# A helical minibinder for putative perlucin 7

A tryptophan sits on a helix of putative perlucin 7 from Haliotis, next to a methionine and an isoleucine. Together with a neighboring strand and several loops, this helix forms the site addressed here by a minibinder of 78 residues.

Target sequence: MSPLSVVCLGLLWISASSLCPEDFTREGESCYKVVPVNMSWADGWMICKTMRSFMVEIDSREEQLRVFGFLQRHHEQNKFWTGGTALYGNKQWTWMTSGNAIAYTNWIQGQPDNSYHSDTGNWDTCLALNMNKQAGWSDEQCEQTNYMLCEADAMSGSILVG

Starting binder sequence: DDEVERLIRLIVRSLFEAETSDDPEERRANAREAARDHKRLAEALRRNGGSGELADFAEILEALIAEVLEEVEADLAR

In silico complex, binder last:
């Protein structure tokens, strides 16, 4: 094998890795980045967009398992904002970026409970992924602060360039 | 909310405005504000002994700010 062939293979591997935004981790067909700062759902949306990514959208059991494994390897038991919301989708849960109704679900038992919080005047309309004791999804007030999980497609880092 | 989290949220909002505003001078002002707040963030992390993960994220923010500033300054020079 020629020296150029070895260099080209190495560059191709680096190019495939660079299809993720900088500092994102590739897991299968997606790239993931934890924002390790407690922030509102809206602030999380802003930082994902600034990093040329989107708030994670979990469309299948396979993706849920990849995300769960990624978070266990890299982060302690925290709560993470996702791109799931009932705020805009005609009172239905939708993925913010794709606009798709959420079909695959992994709600914690008894969730979503659609709680109204009279002390804040807010409904639980944003979707969080819990990695703590009861792993799964919960609905929470969008103003609560959680870590954020950003996603990009491994083939494109510009899906949400506004 | 502690100082580190507050500064990060301010930086995030400024960067978002710097990339989405229709006014080039407003974009530059927001990019510069993000840079000023990042200096405060770096100092807060030194004082508080922030985690390595937070320091790594602060470096990501610095790189994003530099990229946006360079783009905005180039746009205004045209």
């Amino acid at each position: 094998m020629s020296p150029l062939s070895v260099v080209c293979l190495g560059l191709l591997w680096i190019s495939a890795s660079s299809l993720c935004p900088e500092d994102f981790t590739r897991e299968g067909e997606s790239c993931y980045k934890v924002v390790p700062v407690n922030m509102s759902w809206a602030d999380g949306w802003m930082i994902c967009k600034t990093m040329r990514s989107f708030m994670v959208e979990i469309d299948s059991r396979e993706e849920q398992l990849r995300v769960f494994g990624f978070l266990q390897r890299h982060h302690e038991q925290n709560k993470f904002w996702t791109g799931g919301t009932a705020l805009y989708g005609n009172k239905q849960w939708t993925w913010m970026t794709s606009g798709n109704a959420i079909a695959y679900t992994n709600w914690i038992q008894g969730q979503p409970d659609n709680s109204y919080h009279s002390d804040t005047g807010n409904w639980d309309t944003c979707l969080a992924l819990n990695m703590n004791k009861q792993a799964g999804w919960s609905d929470e007030q969008c103003e609560q602060t959680n870590y954020m999980l950003c996603e990009a497609d491994a083939m494109s880092g510009s899906i949400l360039v506004g | 909310d502690d100082e580190v989290e507050r500064l990060i949220r301010l930086i995030v909002r400024s960067l978002f405005e710097a990339e989405t505003s229709d006014d080039p001078e407003e974009r530059r002002a927001n990019a510069r504000e993000a840079a000023r707040d990042h200096k405060r963030l770096a100092e807060a992390l030194r004082r508080n002994g922030g985690s390595g993960e937070l320091a790594d994220f602060a470096e990501i923010l610095e790189a994003l700010i530099a990229e946006v500033l360079e783009e905005v300054e180039a746009d205004l020079a045209r």

All structures and changes in binding described here are computed predictions, not laboratory measurements.

In the starting model, binder helix 1 places Glu5 and Ile8 against target Val37, while its Arg9 touches target Met39 and hydrogen bonds to the backbone of target Asn38. Binder Val12, Arg13, Leu15 and Phe16 face the target helix that carries Trp45. From binder helix 3, Glu53, Phe57 and Ile60 mainly meet the strand and loops.

Each variant is compared with the parent sequence, the best design at that point. Substitutions carry forward only when the variant ranks better.

## Helix 1 against the target helix

The substitution p.Phe16Tyr, in binder helix 1, ranks about the same as the parent sequence. Either ring lies against target Trp45 and Met46, and the added hydroxyl finds no evident partner. Phe16 stays.

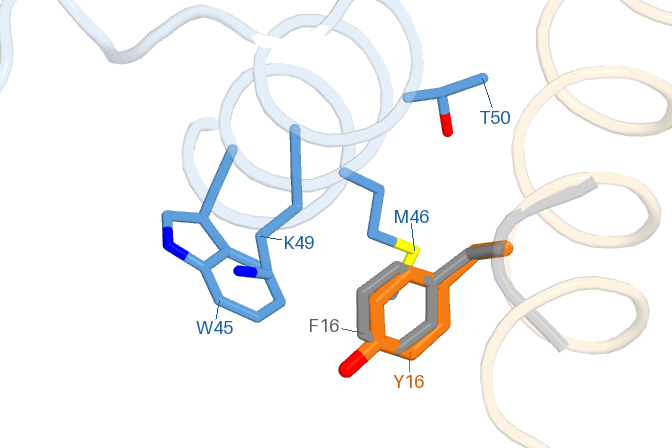
The p.Phe16Tyr substitution, with the old side chain in gray, the new one in orange, and target Trp45, Met46, Lys49 and Thr50 in blue. These views use one predicted model apiece and draw its polar contacts as dashes; the text follows the consensus of the predictions, so the two can differ.

One turn earlier, p.Val12Ile gives a better predicted binder. Valine touches target Met46 and Ile47; isoleucine keeps both and also reaches target Met39. Its extra carbon probably fills this hydrophobic patch more completely while preserving the branched shape. This variant becomes the parent sequence.

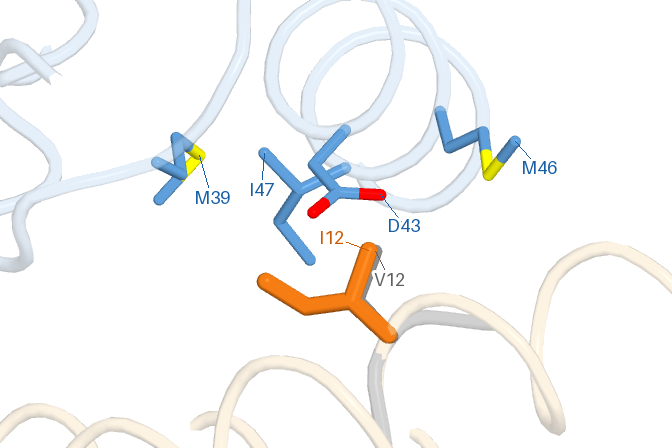
Binder p.Val12Ile beside target Met39, Asp43, Met46 and Ile47.

## Helix 2, away from the contact surface

With p.Ala44Val in binder helix 2, the design ranks worse. Neither residue makes a lasting contact with the target, so the interface offers no explanation. Valine is bulkier than alanine and less suited to a helix, which may disturb the binder's own fold. Ala44 is retained.

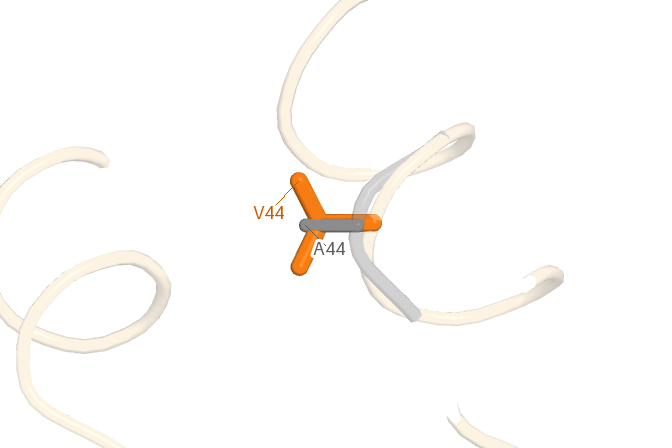
The site of p.Ala44Val, with no target residue near enough to draw.

## Helix 3 and its neighbors along the target's strand and loops

The helix 3 variant p.Glu53Leu ranks far worse. Binder Glu53 rests against target Pro36 and His75 and forms a hydrogen bond to the histidine. Leucine's side chain cannot make that bond, a plausible reason for the loss. The variant cannot be placed reliably on the target, so its contacts are unknown, and it is set aside.

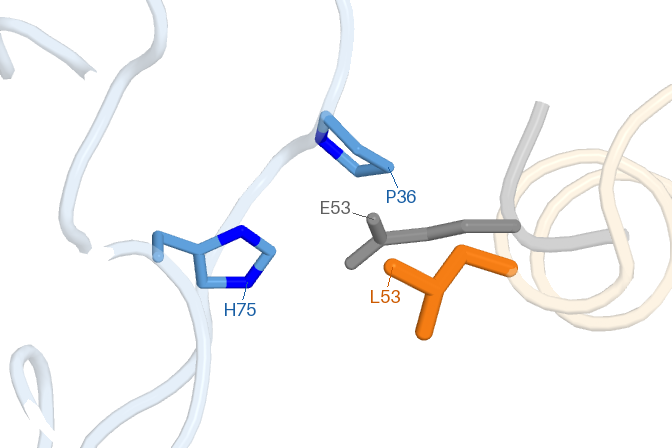
Binder p.Glu53Leu with target Pro36 and His75.

At the same position, p.Glu53Ile is a far poorer predicted binder than the parent sequence. Again the modelled complex is too uncertain to interpret. The similar results from differently branched hydrocarbons suggest that the polar end of glutamate matters beside target His75. Glu53 remains.

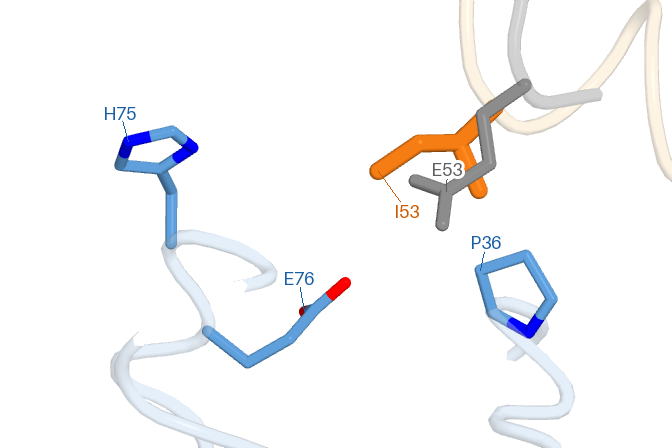
Binder p.Glu53Ile with target Pro36, His75 and Glu76.

Farther along helix 3, p.Glu67Leu ranks far worse. Neither side chain touches the target consistently in these models, leaving the large drop unexplained by contacts. Removing a surface charge could alter longer-range attraction, but that is conjecture. The parent sequence keeps Glu67.

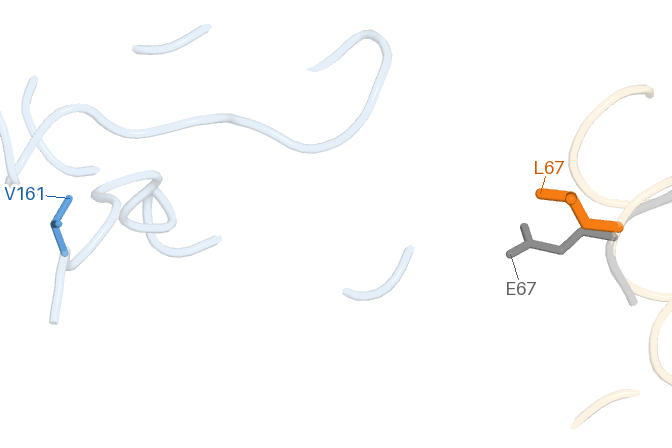
The p.Glu67Leu substitution and target Val161.

A variant combining p.Ile12Val and p.Glu19Arg in helix 1 with p.Phe57Met in helix 3 is a far poorer predicted binder. Returning to valine gives up the contact with target Met39. Binder Glu19 only grazes target Thr50 and Arg52, and the arginine replacing it has no regular partner. Binder Phe57 covers target Val35, Pro36 and Ile47, whereas methionine meets target Ile47 and Met51.

The reversal at position 12 undoes an earlier gain and probably contributes, but the shares of the other substitutions cannot be separated. None is kept.

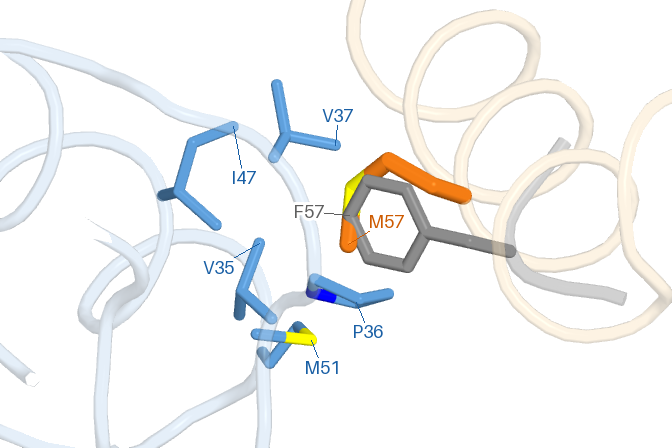
Binder p.Phe57Met among target Val35, Pro36, Val37, Ile47 and Met51.

In helix 3, p.Ile60Glu ranks better. Isoleucine puts a hydrocarbon against the charged target residue Asp23. Glutamate still touches Asp23 and adds a salt bridge to target Lys33. Bringing negative charges together is normally unfavorable, but here the attraction to lysine appears to outweigh that cost. Glu60 joins Ile12 in the parent sequence.

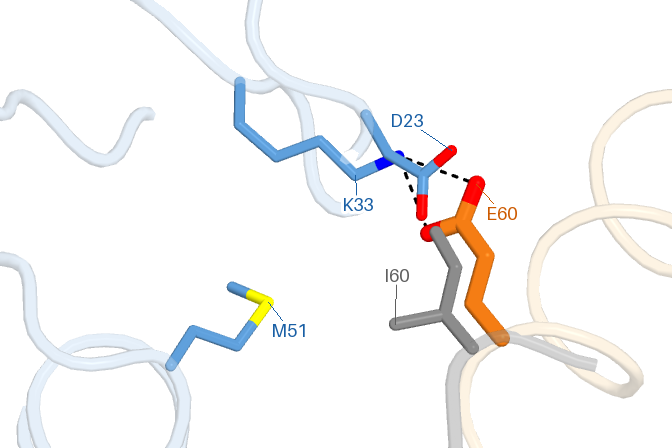
Binder p.Ile60Glu beside target Asp23, Lys33 and Met51.

The substitution p.Leu54Ile leaves the ranking essentially unchanged. This helix 3 leucine brushes target Pro36 and Val37, and isoleucine brushes only Pro36. Elsewhere, binder Phe57 loses a contact with target Val37, and binder Glu5 loses the hydrogen bonds to target Asn38 that it makes in the current parent sequence. These interactions seem dispensable here. Leu54 stays.

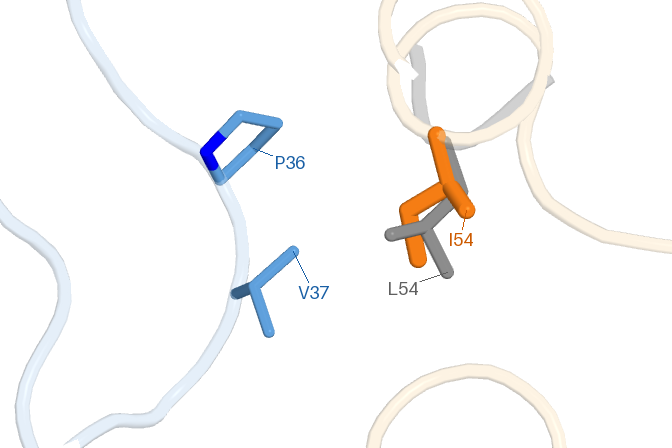
The p.Leu54Ile substitution near target Pro36 and Val37.

Together, p.Leu15Ile in helix 1 and p.Glu53Met and p.Leu54Arg in helix 3 make a poorer predicted binder. Binder position 15 still meets target Thr50, and binder Arg54 only skims target Pro36. Methionine at 53 preserves the packing against target Pro36 and His75 but lacks the hydrogen bond. That loss fits the other results at position 53, although this variant does not isolate it. The combination is dropped.

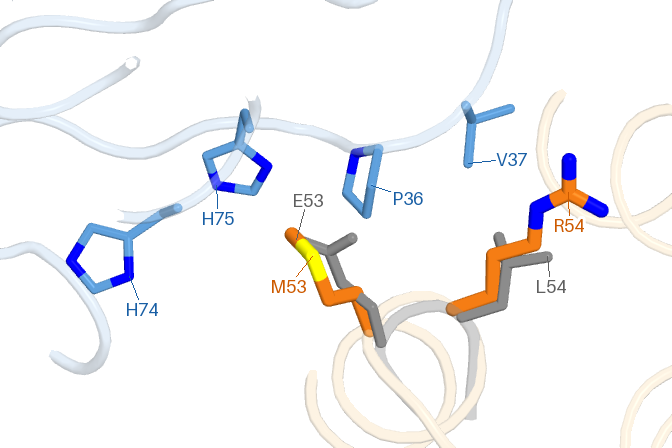
Binder p.Glu53Met and p.Leu54Arg with target Pro36, Val37, His74 and His75.

## Around target Asp43 and Trp45

Back in helix 1, p.Arg13Tyr ranks far worse. Binder Arg13 forms a salt bridge with target Asp43, while tyrosine leans on target Met46 instead. The new packing apparently cannot replace the charge pair. The hydrogen bonds from binder Glu5 to target Asn38 also disappear, though their loss is tolerated in p.Leu54Ile. Arg13 is retained.

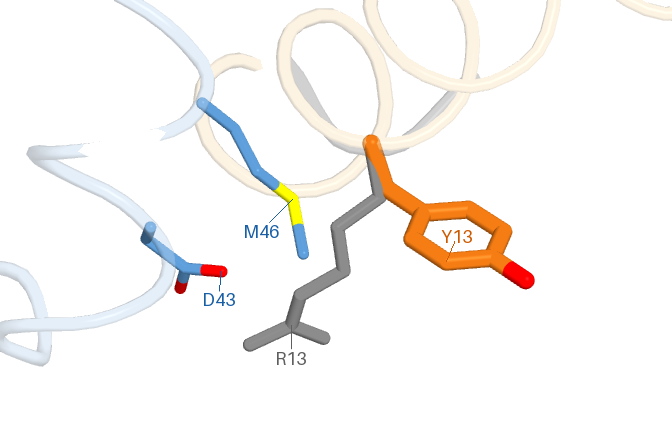
Binder p.Arg13Tyr beside target Asp43 and Met46.

Repeated in the parent sequence that now carries Ile12 and Glu60, p.Phe16Tyr ranks about level. Phenylalanine here contacts target Trp45, Met46 and Lys49, and tyrosine contacts Trp45 and Met46. This surface seems to accept either aromatic ring, and the substitution is not adopted.

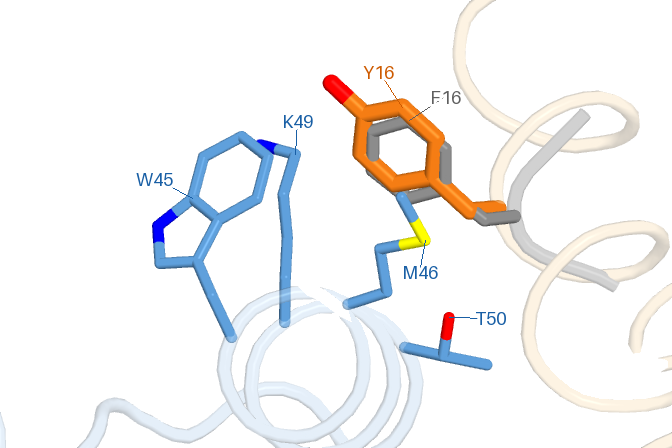
The p.Phe16Tyr substitution with target Trp45, Met46, Lys49 and Thr50.

The charge reversal p.Arg13Glu yields a far poorer predicted binder. The salt bridge gives way to a negative charge close to target Asp43, and binder Glu5 loses its hydrogen bond to the backbone of target Asn38. Repulsion may contribute, but because neutral tyrosine also fares badly, the missing salt bridge is the simplest shared explanation. The parent sequence is unchanged.

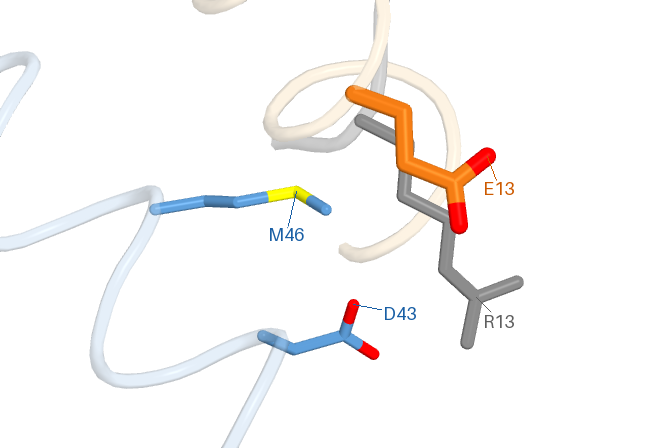
Binder p.Arg13Glu beside target Asp43 and Met46.

The variant carrying p.Val4Ala and p.Phe16Tyr in helix 1, with p.Asp22Pro in a loop, ranks better. Binder Tyr16 lies against target Trp45, Met46 and Lys49, just as phenylalanine does. Binder positions 4 and 22 have no persistent target contact before or after, and binder Glu5 loses its hydrogen bonds to target Asn38.

The contacts therefore do not explain the gain. Since p.Phe16Tyr alone is neutral, the other substitutions or the combination may be responsible: alanine favors helices, and proline can stiffen a loop. All three enter the parent sequence.

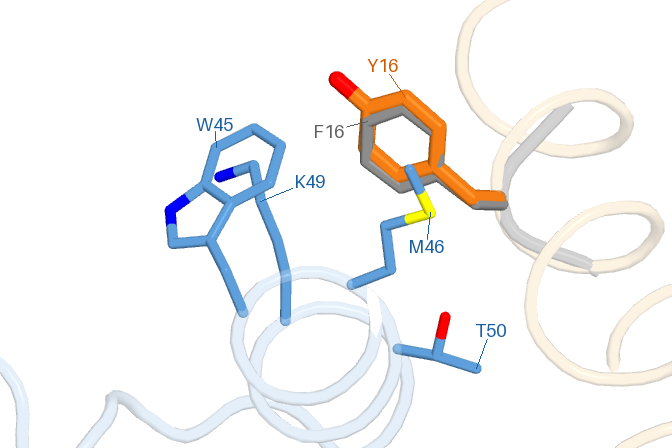
Binder p.Phe16Tyr among target Trp45, Met46, Lys49 and Thr50.

## The rim and outer surface

Near the end of helix 3, p.Glu70Arg makes no appreciable difference to the ranking and is not kept. Neither residue engages the target steadily. The variant does lose a salt bridge that binder Glu67 now makes with target Arg52. That this loss is tolerated cautions against using the bridge alone to explain p.Glu67Leu.

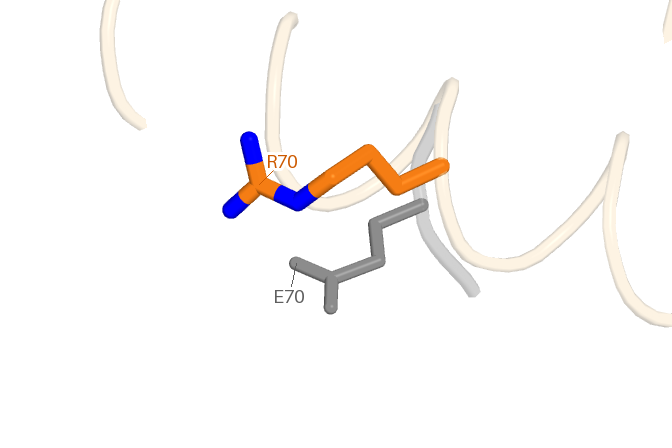
The site of p.Glu70Arg, with no target residue near enough to draw.

At the start of helix 1, p.Glu5Asp ranks worse. Both side chains touch target Val37, but a distant salt bridge between binder Glu71 and target Arg52 is lost. Aspartate is shorter and less favorable in a helix, so it may shift how the binder sits despite having the same charge. Glu5 remains.

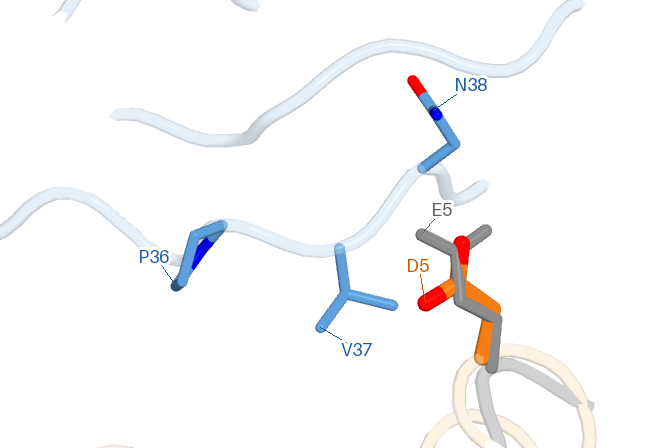
Binder p.Glu5Asp near target Pro36, Val37 and Asn38.

In binder helix 2, p.Lys39Ala ranks on a par with the parent sequence. Neither lysine nor alanine holds a contact with the target. Binder Arg13 gains some packing against its salt bridge partner, target Asp43, without evident benefit. Lys39 stays.

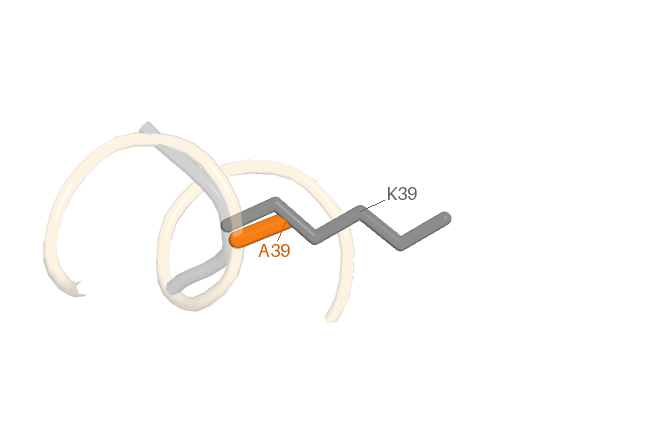
The site of p.Lys39Ala, with no target residue near enough to draw.

## The interface as a whole

The best design carries p.Val4Ala, p.Val12Ile, p.Phe16Tyr, p.Asp22Pro and p.Ile60Glu. It ranks far better than the starting design, and its interface is predicted with confidence.

Final binder sequence: DDEAERLIRLIIRSLYEAETSPDPEERRANAREAARDHKRLAEALRRNGGSGELADFAEELEALIAEVLEEVEADLAR

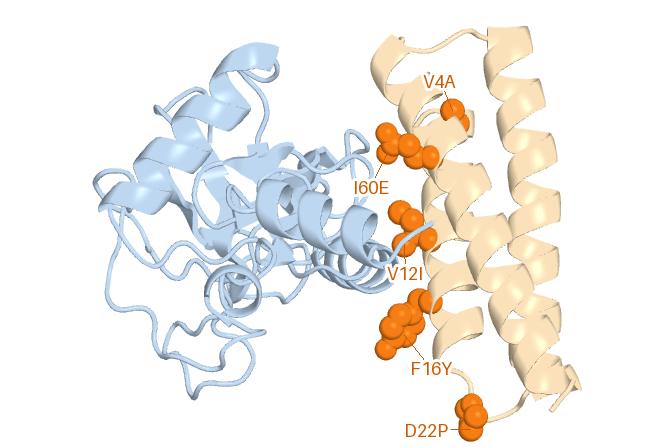
The final complex, with the target in pale blue, the binder in pale orange, and side chains that differ from the start as orange spheres.

The predictions favor a hydrophobic center bordered by well-matched polar groups. On binder helix 1, isoleucine is preferred to valine at position 12, where it spans target Met39, Met46 and Ile47. Position 13 favors arginine opposite target Asp43, and position 16 accepts phenylalanine or tyrosine against target Trp45 and Met46. Glutamate is preferred to aspartate at position 5, beside target Val37.

On binder helix 3, the predictions favor glutamate at position 53 for a hydrogen bond to target His75, and glutamate at 60 for a salt bridge to target Lys33. Binder Phe57 covers target Val35, Pro36 and Val37, while binder Glu67 and Glu71 pair with target Arg52. Binder Ile8 meets target Val37, binder Arg9 bonds to the backbone of target Asn38, and binder Leu15 and Leu64 rest on target Thr50. Apart from Glu67, these supporting residues are not tested individually.

The predictions argue against hydrophobic replacements for binder Glu53, leucine at 67, tyrosine or glutamate at 13, and valine at 44 in helix 2. Added hydrocarbon is favored where it meets the target's methionine-rich patch, while the surrounding polar residues are better met by complementary charges and hydrogen bonds.